Designing a nanobody against Cmr5

The target is Cmr5, a protein associated with the type III-B CRISPR RAMP module, from a Candidatus Bathyarchaeota archaeon. The sequence used may be one domain of the protein. Its binding site is mostly helical and mixes hydrophobic and charged side chains. Computation is the sole source of the structures and binding effects described here, and none has been measured.

Target sequence: MSLKKMEKSGNSKFVDPRLLSNVFQHILSRRFADAERSIDELEVKIRERGYSEFASGFICALKGIVLMYRAGEQDTFISKLDLNNASMLKRYYREFLEHSKNKLHADYDCGYFSALAEFVHFALKNVDKKG

Starting nanobody, 117 residues: QVQLVESGGGLVQSGDSLRLSCTASGRDIDFLFMGWYRQAPGKRRELVADIGLMILEEYADSVKGRFTISRDNTKDTVYLQMNSLKPEDTAVYYCNALDIDDDRNYWGKGTQVTVSS

Structure prediction before any mutation:
Amino acid sequence: MSLKKMEKSGNSKFVDPRLLSNVFQHILSRRFADAERSIDELEVKIRERGYSEFASGFICALKGIVLMYRAGEQDTFISKLDLNNASMLKRYYREFLEHSKNKLHADYDCGYFSALAEFVHFALKNVDKKG
Amino acid sequence: QVQLVESGGGLVQSGDSLRLSCTASGRDIDFLFMGWYRQAPGKRRELVADIGLMILEEYADSVKGRFTISRDNTKDTVYLQMNSLKPEDTAVYYCNALDIDDDRNYWGKGTQVTVSS
């Protein structure tokens, strides 16, 4: 089930935008303990609405982003992502968006790529504010 | 090529509500970063609200808690619900789209919102 279908079915927003924005802000500020707490809060609220593979993938991606930045691994796409390069961020956004909408992907993968797309979008907006 | 058509503007009294609509054609809005800007006479165009793929929203401080942006991808439409309108909200409201594939900004013609005291 894509995020688009969840919204169309009359459900309110999949997740509170303020809560998601806080997660990304903590990640970009390298406040990883705060980011993890915010992800836990988000997970609780999502699970109150019932289990879905989309939600599981979405949460997994958020936790993965924090883990990759916290660990400082040099070979991940996250470690190579230039958060000040708008053209690069737009290319990643297009790729993640396409994967998140691919009807041949399992719902888990659609959720995973949706969260990555949202992260890159948030990062892109920060570049636009500085430019 | 993307074309944007705004509607829903008008003359209202302080405290009233309006809902603006922006319908995109020539492109599936799933590939568009979309938002609302406004420009009052003699002032610079300013961001009012924008919306990401499905979740993230950003608002100008002056409209937080009063305005809500939303999207309906099945209609290729973005909405701006404006509640508790004030005379300071008087402006031409413009729909904006950034197409991720060609990096071009597209603007609608705008819709006038006038709030009398």
């Amino acid at each position: 089930m894509s995020l688009k279908k969840m919204e169309k079915s009359g459900n309110s927003k999949f997740v509170d935008p303020r809560l998601l924005s806080n997660v990304f802000q903590h990640i970009l500020s390298r406040r990883f303990a705060d980011a993890e707490r915010s992800i836990d809060e988000l997970e609780v609220k999502i699970r109150e609405r019932g289990y879905s593979e989309f939600a599981s993938g979405f949460i997994c991606a958020l936790k993965g982003i924090v883990l990759m930045y916290r660990a400082g691994e040099q070979d991940t796409f996250i470690s190579k992502l230039d958060l000040n390069n708008a053209s690069m961020l737009k290319r990643y956004y297009r790729e993640f968006l396409e994967h998140s909408k691919n009807k041949l992907h399992a719902d888990y993968d659609c959720g995973y790529f949706s969260a990555l797309a949202e992260f890159v979008h948030f990062a892109l907006k920060n570049v636009d504010k500085k430019g | 090529q993307v074309q944007l058509v705004e509607s829903g503007g008008g003359l209202v009294q302080s405290g009233d509500s309006l809902r603006l609509s922006c319908t995109a054609s020539g492109r599936d809005i799933d590939f568009l970063f979309m938002g609302w800007y406004r420009q009052a006479p003699g002032k610079r165009r300013e961001l009012v609200a924008d919306i990401g793929l499905m979740i993230l929203e950003e608002y100008a401080d002056s409209v937080k808690g009063r305005f809500t942006i939303s999207r309906d991808n099945t209609k290729d439409t973005v909405y701006l619900q404006m509640n508790s309108l004030k005379p300071e909200d008087t402006a031409v409201y413009y729909c904006n789209a950034l197409d991720i594939d060609d990096d071009r900004n597209y603007w609608g013609k705008g819709t006038q919102v006038t709030v009398s005291s």

Residues are numbered sequentially along each chain, without an antibody numbering scheme. The nanobody's CDR1 loop lies against target Tyr93, Leu97 and His121, CDR2 reaches the surface around Leu20, Glu118 and Phe122, and CDR3 meets Lys90 and Arg94. Every replacement is in the nanobody, and each mutant is compared with the baseline, the best design so far.

The first mutant, p.Ile55Val in CDR2, leaves predicted affinity about the same. Ile55 packs against target Leu3, Val15, Pro17, Leu20, Phe58 and Glu118. Valine, one carbon shorter, keeps Val15 and Leu20, adds Phe14 and forms a backbone hydrogen bond to Glu118. Nearby, nanobody Met54 gains packing, while Asp30 comes close to the like charge of target Glu7. The gains and losses appear to cancel, and the baseline stays.

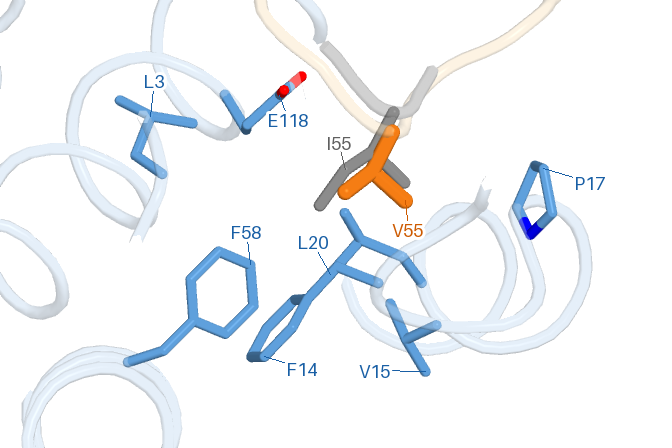
The p.Ile55Val replacement, with the old side chain in gray, the new one in orange and target residues, including Val15, Leu20 and Glu118, in blue. In every panel, a dashed line is a polar contact in that particular model; the description keeps to bonds found in a majority of the models.

With p.Asp103Gly in CDR3, predicted affinity is lower. Asp103 forms a salt bridge with target Lys90. Glycine removes the charge and makes the backbone more flexible, and either could be costly. The mutant cannot be placed reliably on the target, so its own contacts are unknown, and it is set aside.

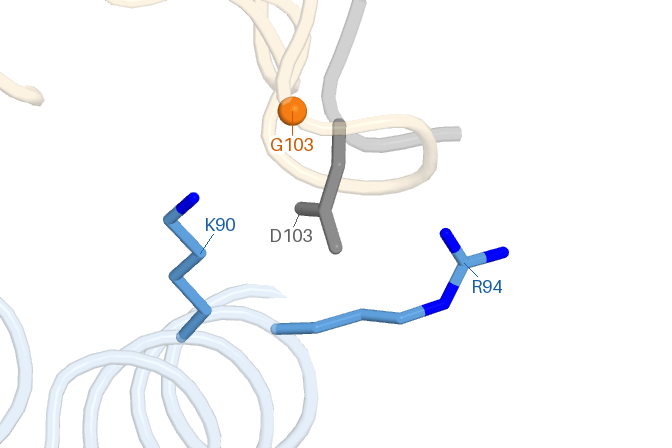
The p.Asp103Gly replacement beside target Lys90 and Arg94.

The CDR1 mutant p.Phe33Tyr is predicted to bind more weakly. Phe33 rests against target Tyr93, His121 and Leu124. Tyrosine adds a hydroxyl, which needs both room and a hydrogen-bonding partner if buried. This spot may offer neither, although the model gives no dependable arrangement to inspect. Phenylalanine is retained.

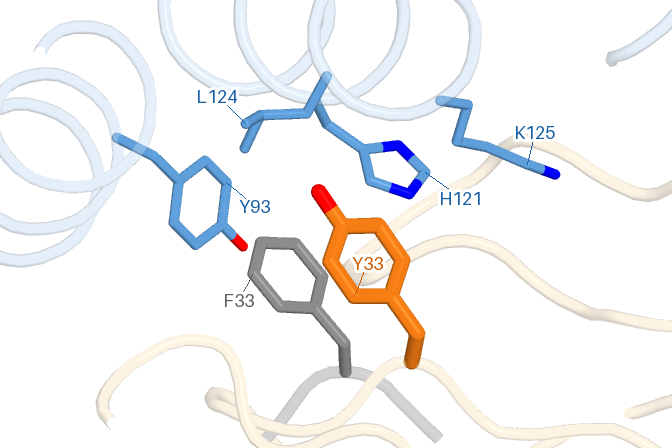
The p.Phe33Tyr replacement with target Tyr93, His121, Leu124 and Lys125.

Predicted affinity falls with p.Leu56Arg in CDR2. Leu56 sits among target Leu20, Ser21, Phe24, Glu118 and Phe122, a largely hydrophobic setting. Arginine could in principle pair with Glu118, but no convincing complex emerges. Burying a long, charged side chain here probably costs more than such a pair could return, and leucine stays.

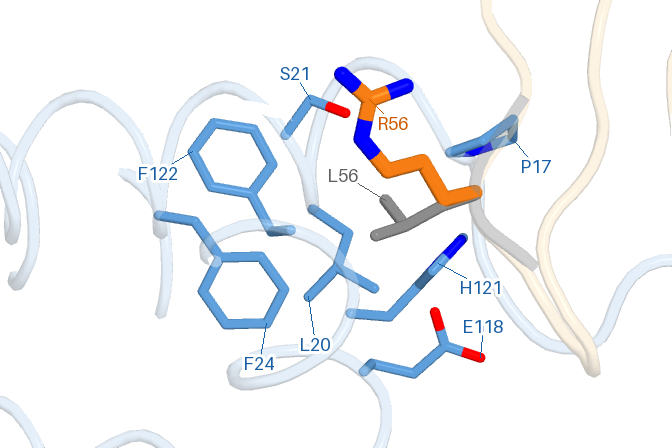
The p.Leu56Arg replacement among target Leu20, Phe24, Glu118 and Phe122.

The next mutant combines p.Ile100Gln and p.Asp101Arg in CDR3, and its predicted affinity is lower. In the baseline, Ile100 packs on target Tyr93 and Arg94, and Asp101 also lies against Arg94. Glutamine makes a hydrophobic contact polar, while arginine brings positive charge toward a positive target residue. The mutant's position is uncertain and the two effects cannot be separated. Neither replacement is kept.

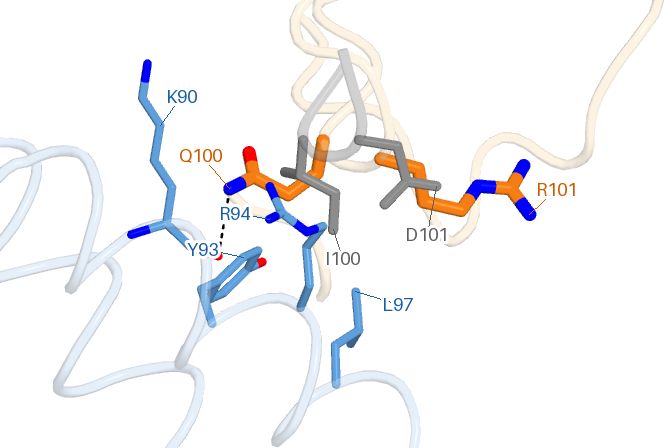
The p.Ile100Gln and p.Asp101Arg replacements near target Lys90, Tyr93, Arg94 and Leu97.

The charge reversal p.Glu57Arg in CDR2 also lowers predicted affinity. Glu57 forms a salt bridge with target Lys13 and packs on Pro17. Arginine would turn attraction to the lysine into repulsion, a plausible explanation, though the mutant lacks a trustworthy model. The starting design remains the baseline.

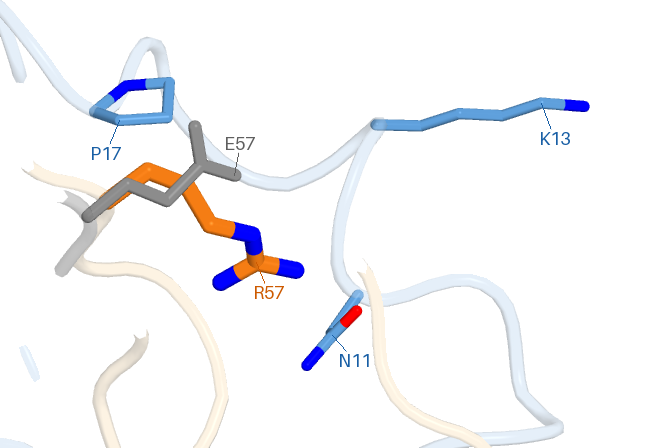
The p.Glu57Arg replacement near target Asn11, Lys13 and Pro17.

At the neighboring position, p.Glu58Met is predicted to bind more tightly. Glu58 forms a salt bridge with target Lys129, whereas methionine packs on Phe122 and Lys125. Exposed salt bridges often contribute little because water competes for both charges, so a flexible nonpolar chain against an aromatic ring and a lysine's hydrocarbon stem may be worth more. Nanobody Asp50 also gains a hydrogen bond to target His121, and Leu56 packs on the same histidine. In CDR1, Asp30 and Phe31 lose their contacts with target Lys101 and Leu97, respectively. This mutant becomes the baseline.

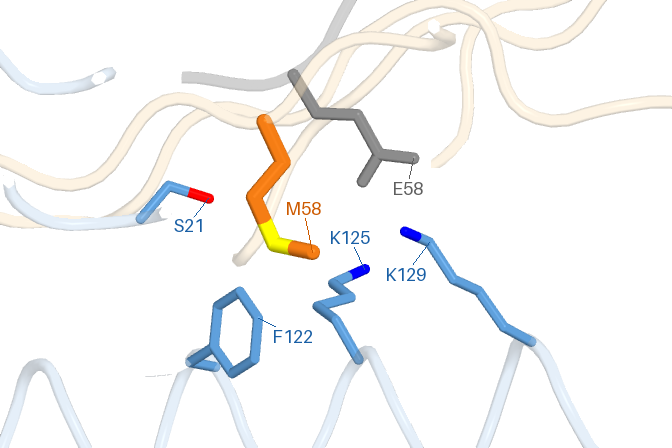
The p.Glu58Met replacement with target Phe122, Lys125 and Lys129.

Pairing p.Ile55Leu with p.Asp103Tyr makes predicted affinity much lower. In this baseline, Ile55 contacts a hydrophobic group that includes target Phe14, Val15, Leu20 and Phe58, while Asp103 has a hydrogen bond to Ser87 as well as its salt bridge to Lys90. Leucine branches differently from isoleucine, and tyrosine replaces a small acid with a large neutral ring. With no reliable complex to examine, either could be responsible. Both are dropped.

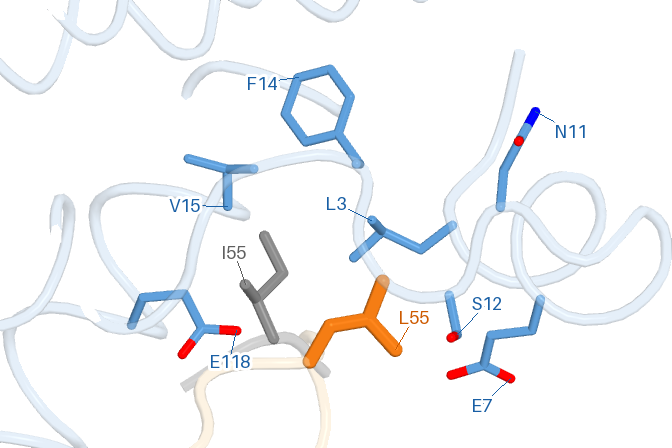
The p.Ile55Leu replacement near target Leu3, Phe14, Val15 and Glu118.

For p.Phe31Tyr in CDR1, predicted affinity is essentially unchanged. Neither the phenylalanine nor the tyrosine touches the target consistently, so the added hydroxyl presumably has little to act on. The baseline keeps Phe31.

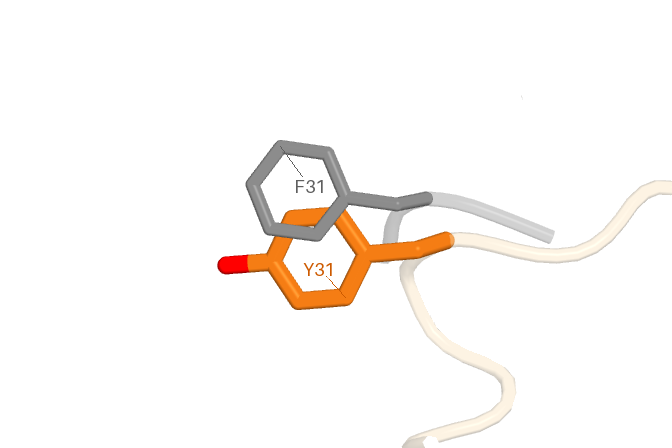
The p.Phe31Tyr replacement, with no target residue close enough to be drawn.

A mutant carrying p.Ile55Leu and p.Asp103Glu is predicted to bind far more weakly, and it is discarded. Its placement is again unresolved. Glutamate preserves the charge that pairs with target Lys90, but its extra length could upset that salt bridge and the hydrogen bond to Ser87. Alternatively, leucine may fit poorly near target Val15 and Leu20. Both mutants containing Leu55 also alter Asp103, so the loss cannot be assigned to leucine alone.

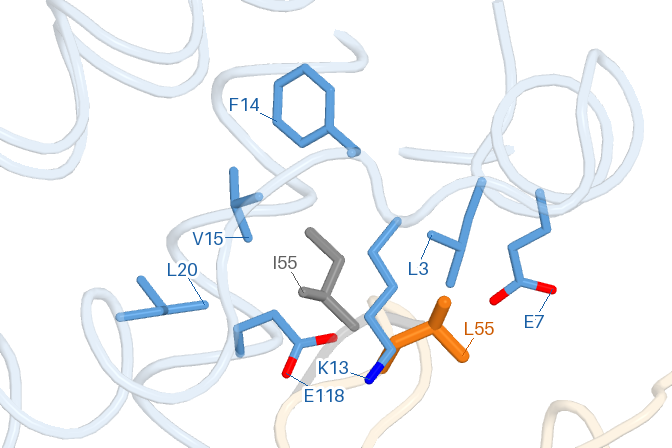
The p.Ile55Leu replacement with target Lys13, Phe14, Val15, Leu20 and Glu118.

With p.Leu53His in CDR2, predicted affinity is much higher. Leu53 packs only on target Tyr93. Histidine instead lies against Leu97, Ser114 and Glu118 and forms a hydrogen bond to Ser114. A ring that can both pack and hydrogen-bond seems well suited to this partly polar surface. The neighboring nanobody Met54 gives up its packing on those same residues, while Asp30 recovers its salt bridge to target Lys101 and Phe31 returns to Leu97. The new baseline carries His53 and Met58.

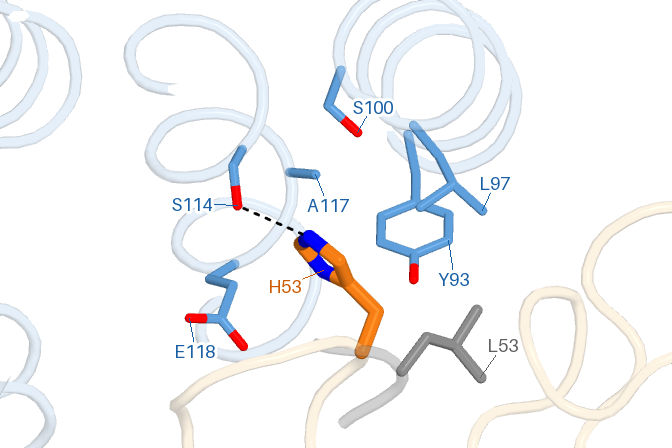
The p.Leu53His replacement with target Tyr93, Leu97, Ser114 and Glu118.

Predicted affinity drops sharply with p.Ile100Phe in CDR3. Ile100 now packs on target Lys90 and Tyr93. Phenylalanine is also hydrophobic, but its broad, rigid ring may not fit the space that isoleucine occupies. No credible binding geometry is available to confirm this, and isoleucine stays.

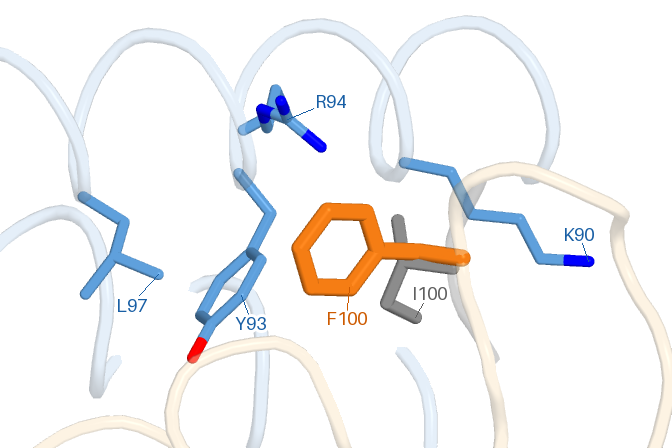
The p.Ile100Phe replacement, laid onto the baseline's pose, near target Lys90, Tyr93, Arg94 and Leu97.

The CDR2 mutant p.Gly52Ser is predicted to bind about as tightly as the baseline. Gly52 only grazes target Glu118 and His121, whereas serine hydrogen-bonds to the first and packs on the second. Nanobody His53 gains contacts too, but Leu56 loses target His121 and Met58 loses Phe122. The loop seems to trade one set of contacts for another, and serine is not adopted.

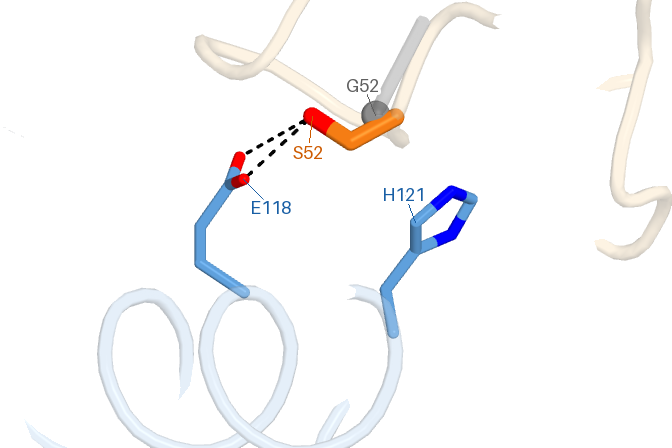
The p.Gly52Ser replacement beside target Glu118 and His121.

When p.Phe33Tyr is made in the current baseline, predicted affinity is far lower. Phe33 here packs on target Lys125 as well as Tyr93, His121 and Leu124, and the tyrosine mutant once more has no well-defined position. A loss in two backgrounds strengthens the inference that this spot cannot accommodate the hydroxyl. Phe33 remains.

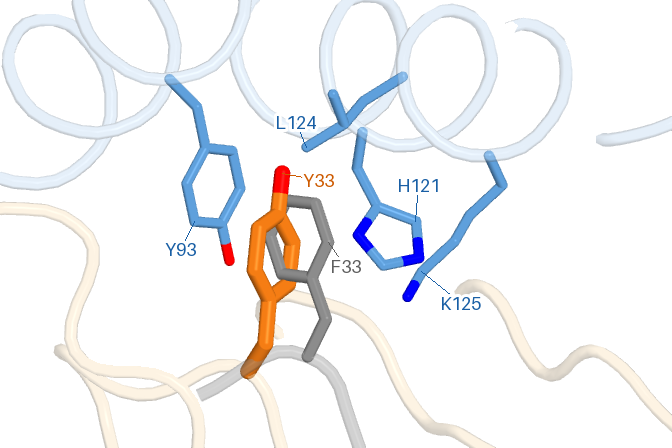
The p.Phe33Tyr replacement among target Tyr93, His121, Leu124 and Lys125.

With p.Ile55Ser, predicted affinity hardly moves. Ile55 packs on target Lys13, Phe14, Val15, Pro17, Leu20 and Phe58, and its backbone hydrogen-bonds to Lys13 and Glu118. Serine keeps only the backbone bond to Glu118. The contacts do not explain why shedding so much packing costs so little, but the result suggests that the isoleucine side chain is dispensable. The baseline is unchanged.

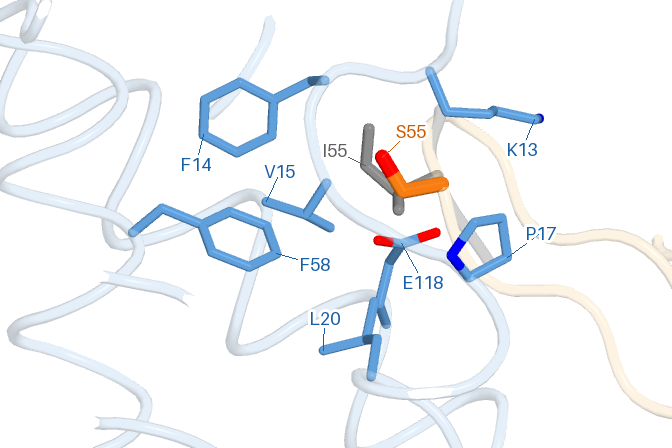
The p.Ile55Ser replacement with target Val15, Leu20, Phe58 and Glu118.

The combination of p.Phe31Tyr and p.Ile55Phe is predicted to bind more tightly. Tyr31 packs on target Arg94 and Leu97, as Phe31 does in the baseline. Phe55 keeps target Val15, Phe58 and the backbone bond to Glu118, gives up isoleucine's other contacts, and reaches Phe54. Nanobody Asp102 also gains a backbone hydrogen bond to target Lys90, while Asp30 loses packing on Lys101. The new aromatic contact could explain the gain, but neither replacement can take sole credit: Tyr31 made no difference earlier, but in a background where it lay clear of the target. Both are carried forward.

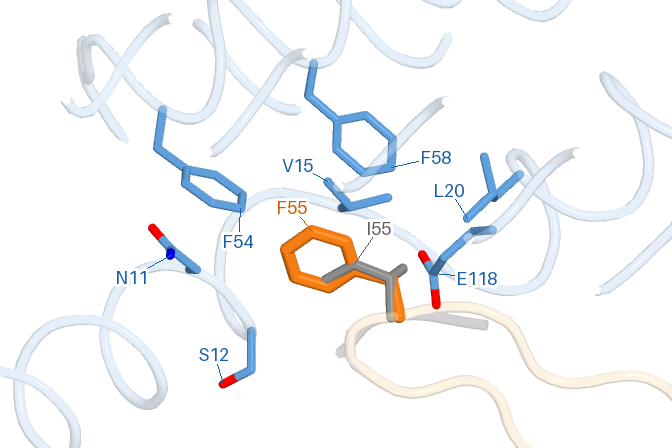
The p.Ile55Phe replacement with target Val15, Phe54, Phe58 and Glu118.

This mutant is the best design overall, combining p.Phe31Tyr, p.Leu53His, p.Ile55Phe and p.Glu58Met. Its predicted affinity is much higher than that of the starting nanobody, and its interface is modelled with confidence.

Final sequence: QVQLVESGGGLVQSGDSLRLSCTASGRDIDYLFMGWYRQAPGKRRELVADIGHMFLEMYADSVKGRFTISRDNTKDTVYLQMNSLKPEDTAVYYCNALDIDDDRNYWGKGTQVTVSS

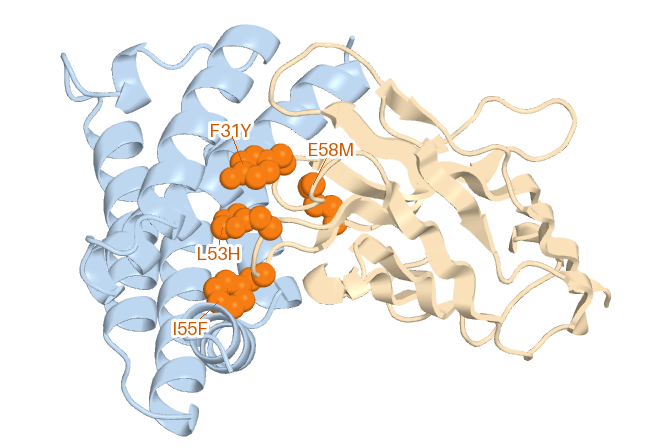
The final complex, with the target in pale blue, the nanobody in pale orange and the side chains that differ from the start as orange spheres.

Against Cmr5, the predictions favor a hydrophobic core with well-placed polar groups around it. The nanobody core uses Phe33 against target Tyr93, His121 and Leu124, Leu56 against Phe24 and Phe122, and methionine at 58 against Phe122 and Lys125. Position 53 favors histidine, a polar ring that meets target Leu97, Ser114 and Glu118. Position 55 tolerates small side chains that preserve its backbone bond to Glu118, and the best design pairs phenylalanine there with Tyr31. In CDR3, the predictions favor keeping the compact, hydrophobic Ile100 against target Tyr93, with Asp101 and Asp103 facing Arg94 and Lys90. They argue against a hydroxyl on the ring at 33, arginine at 56 or 57, and an aromatic ring at 100. Replacing Asp103 is also best avoided, since every mutant that does so, alone or with Leu55, is predicted to bind more weakly.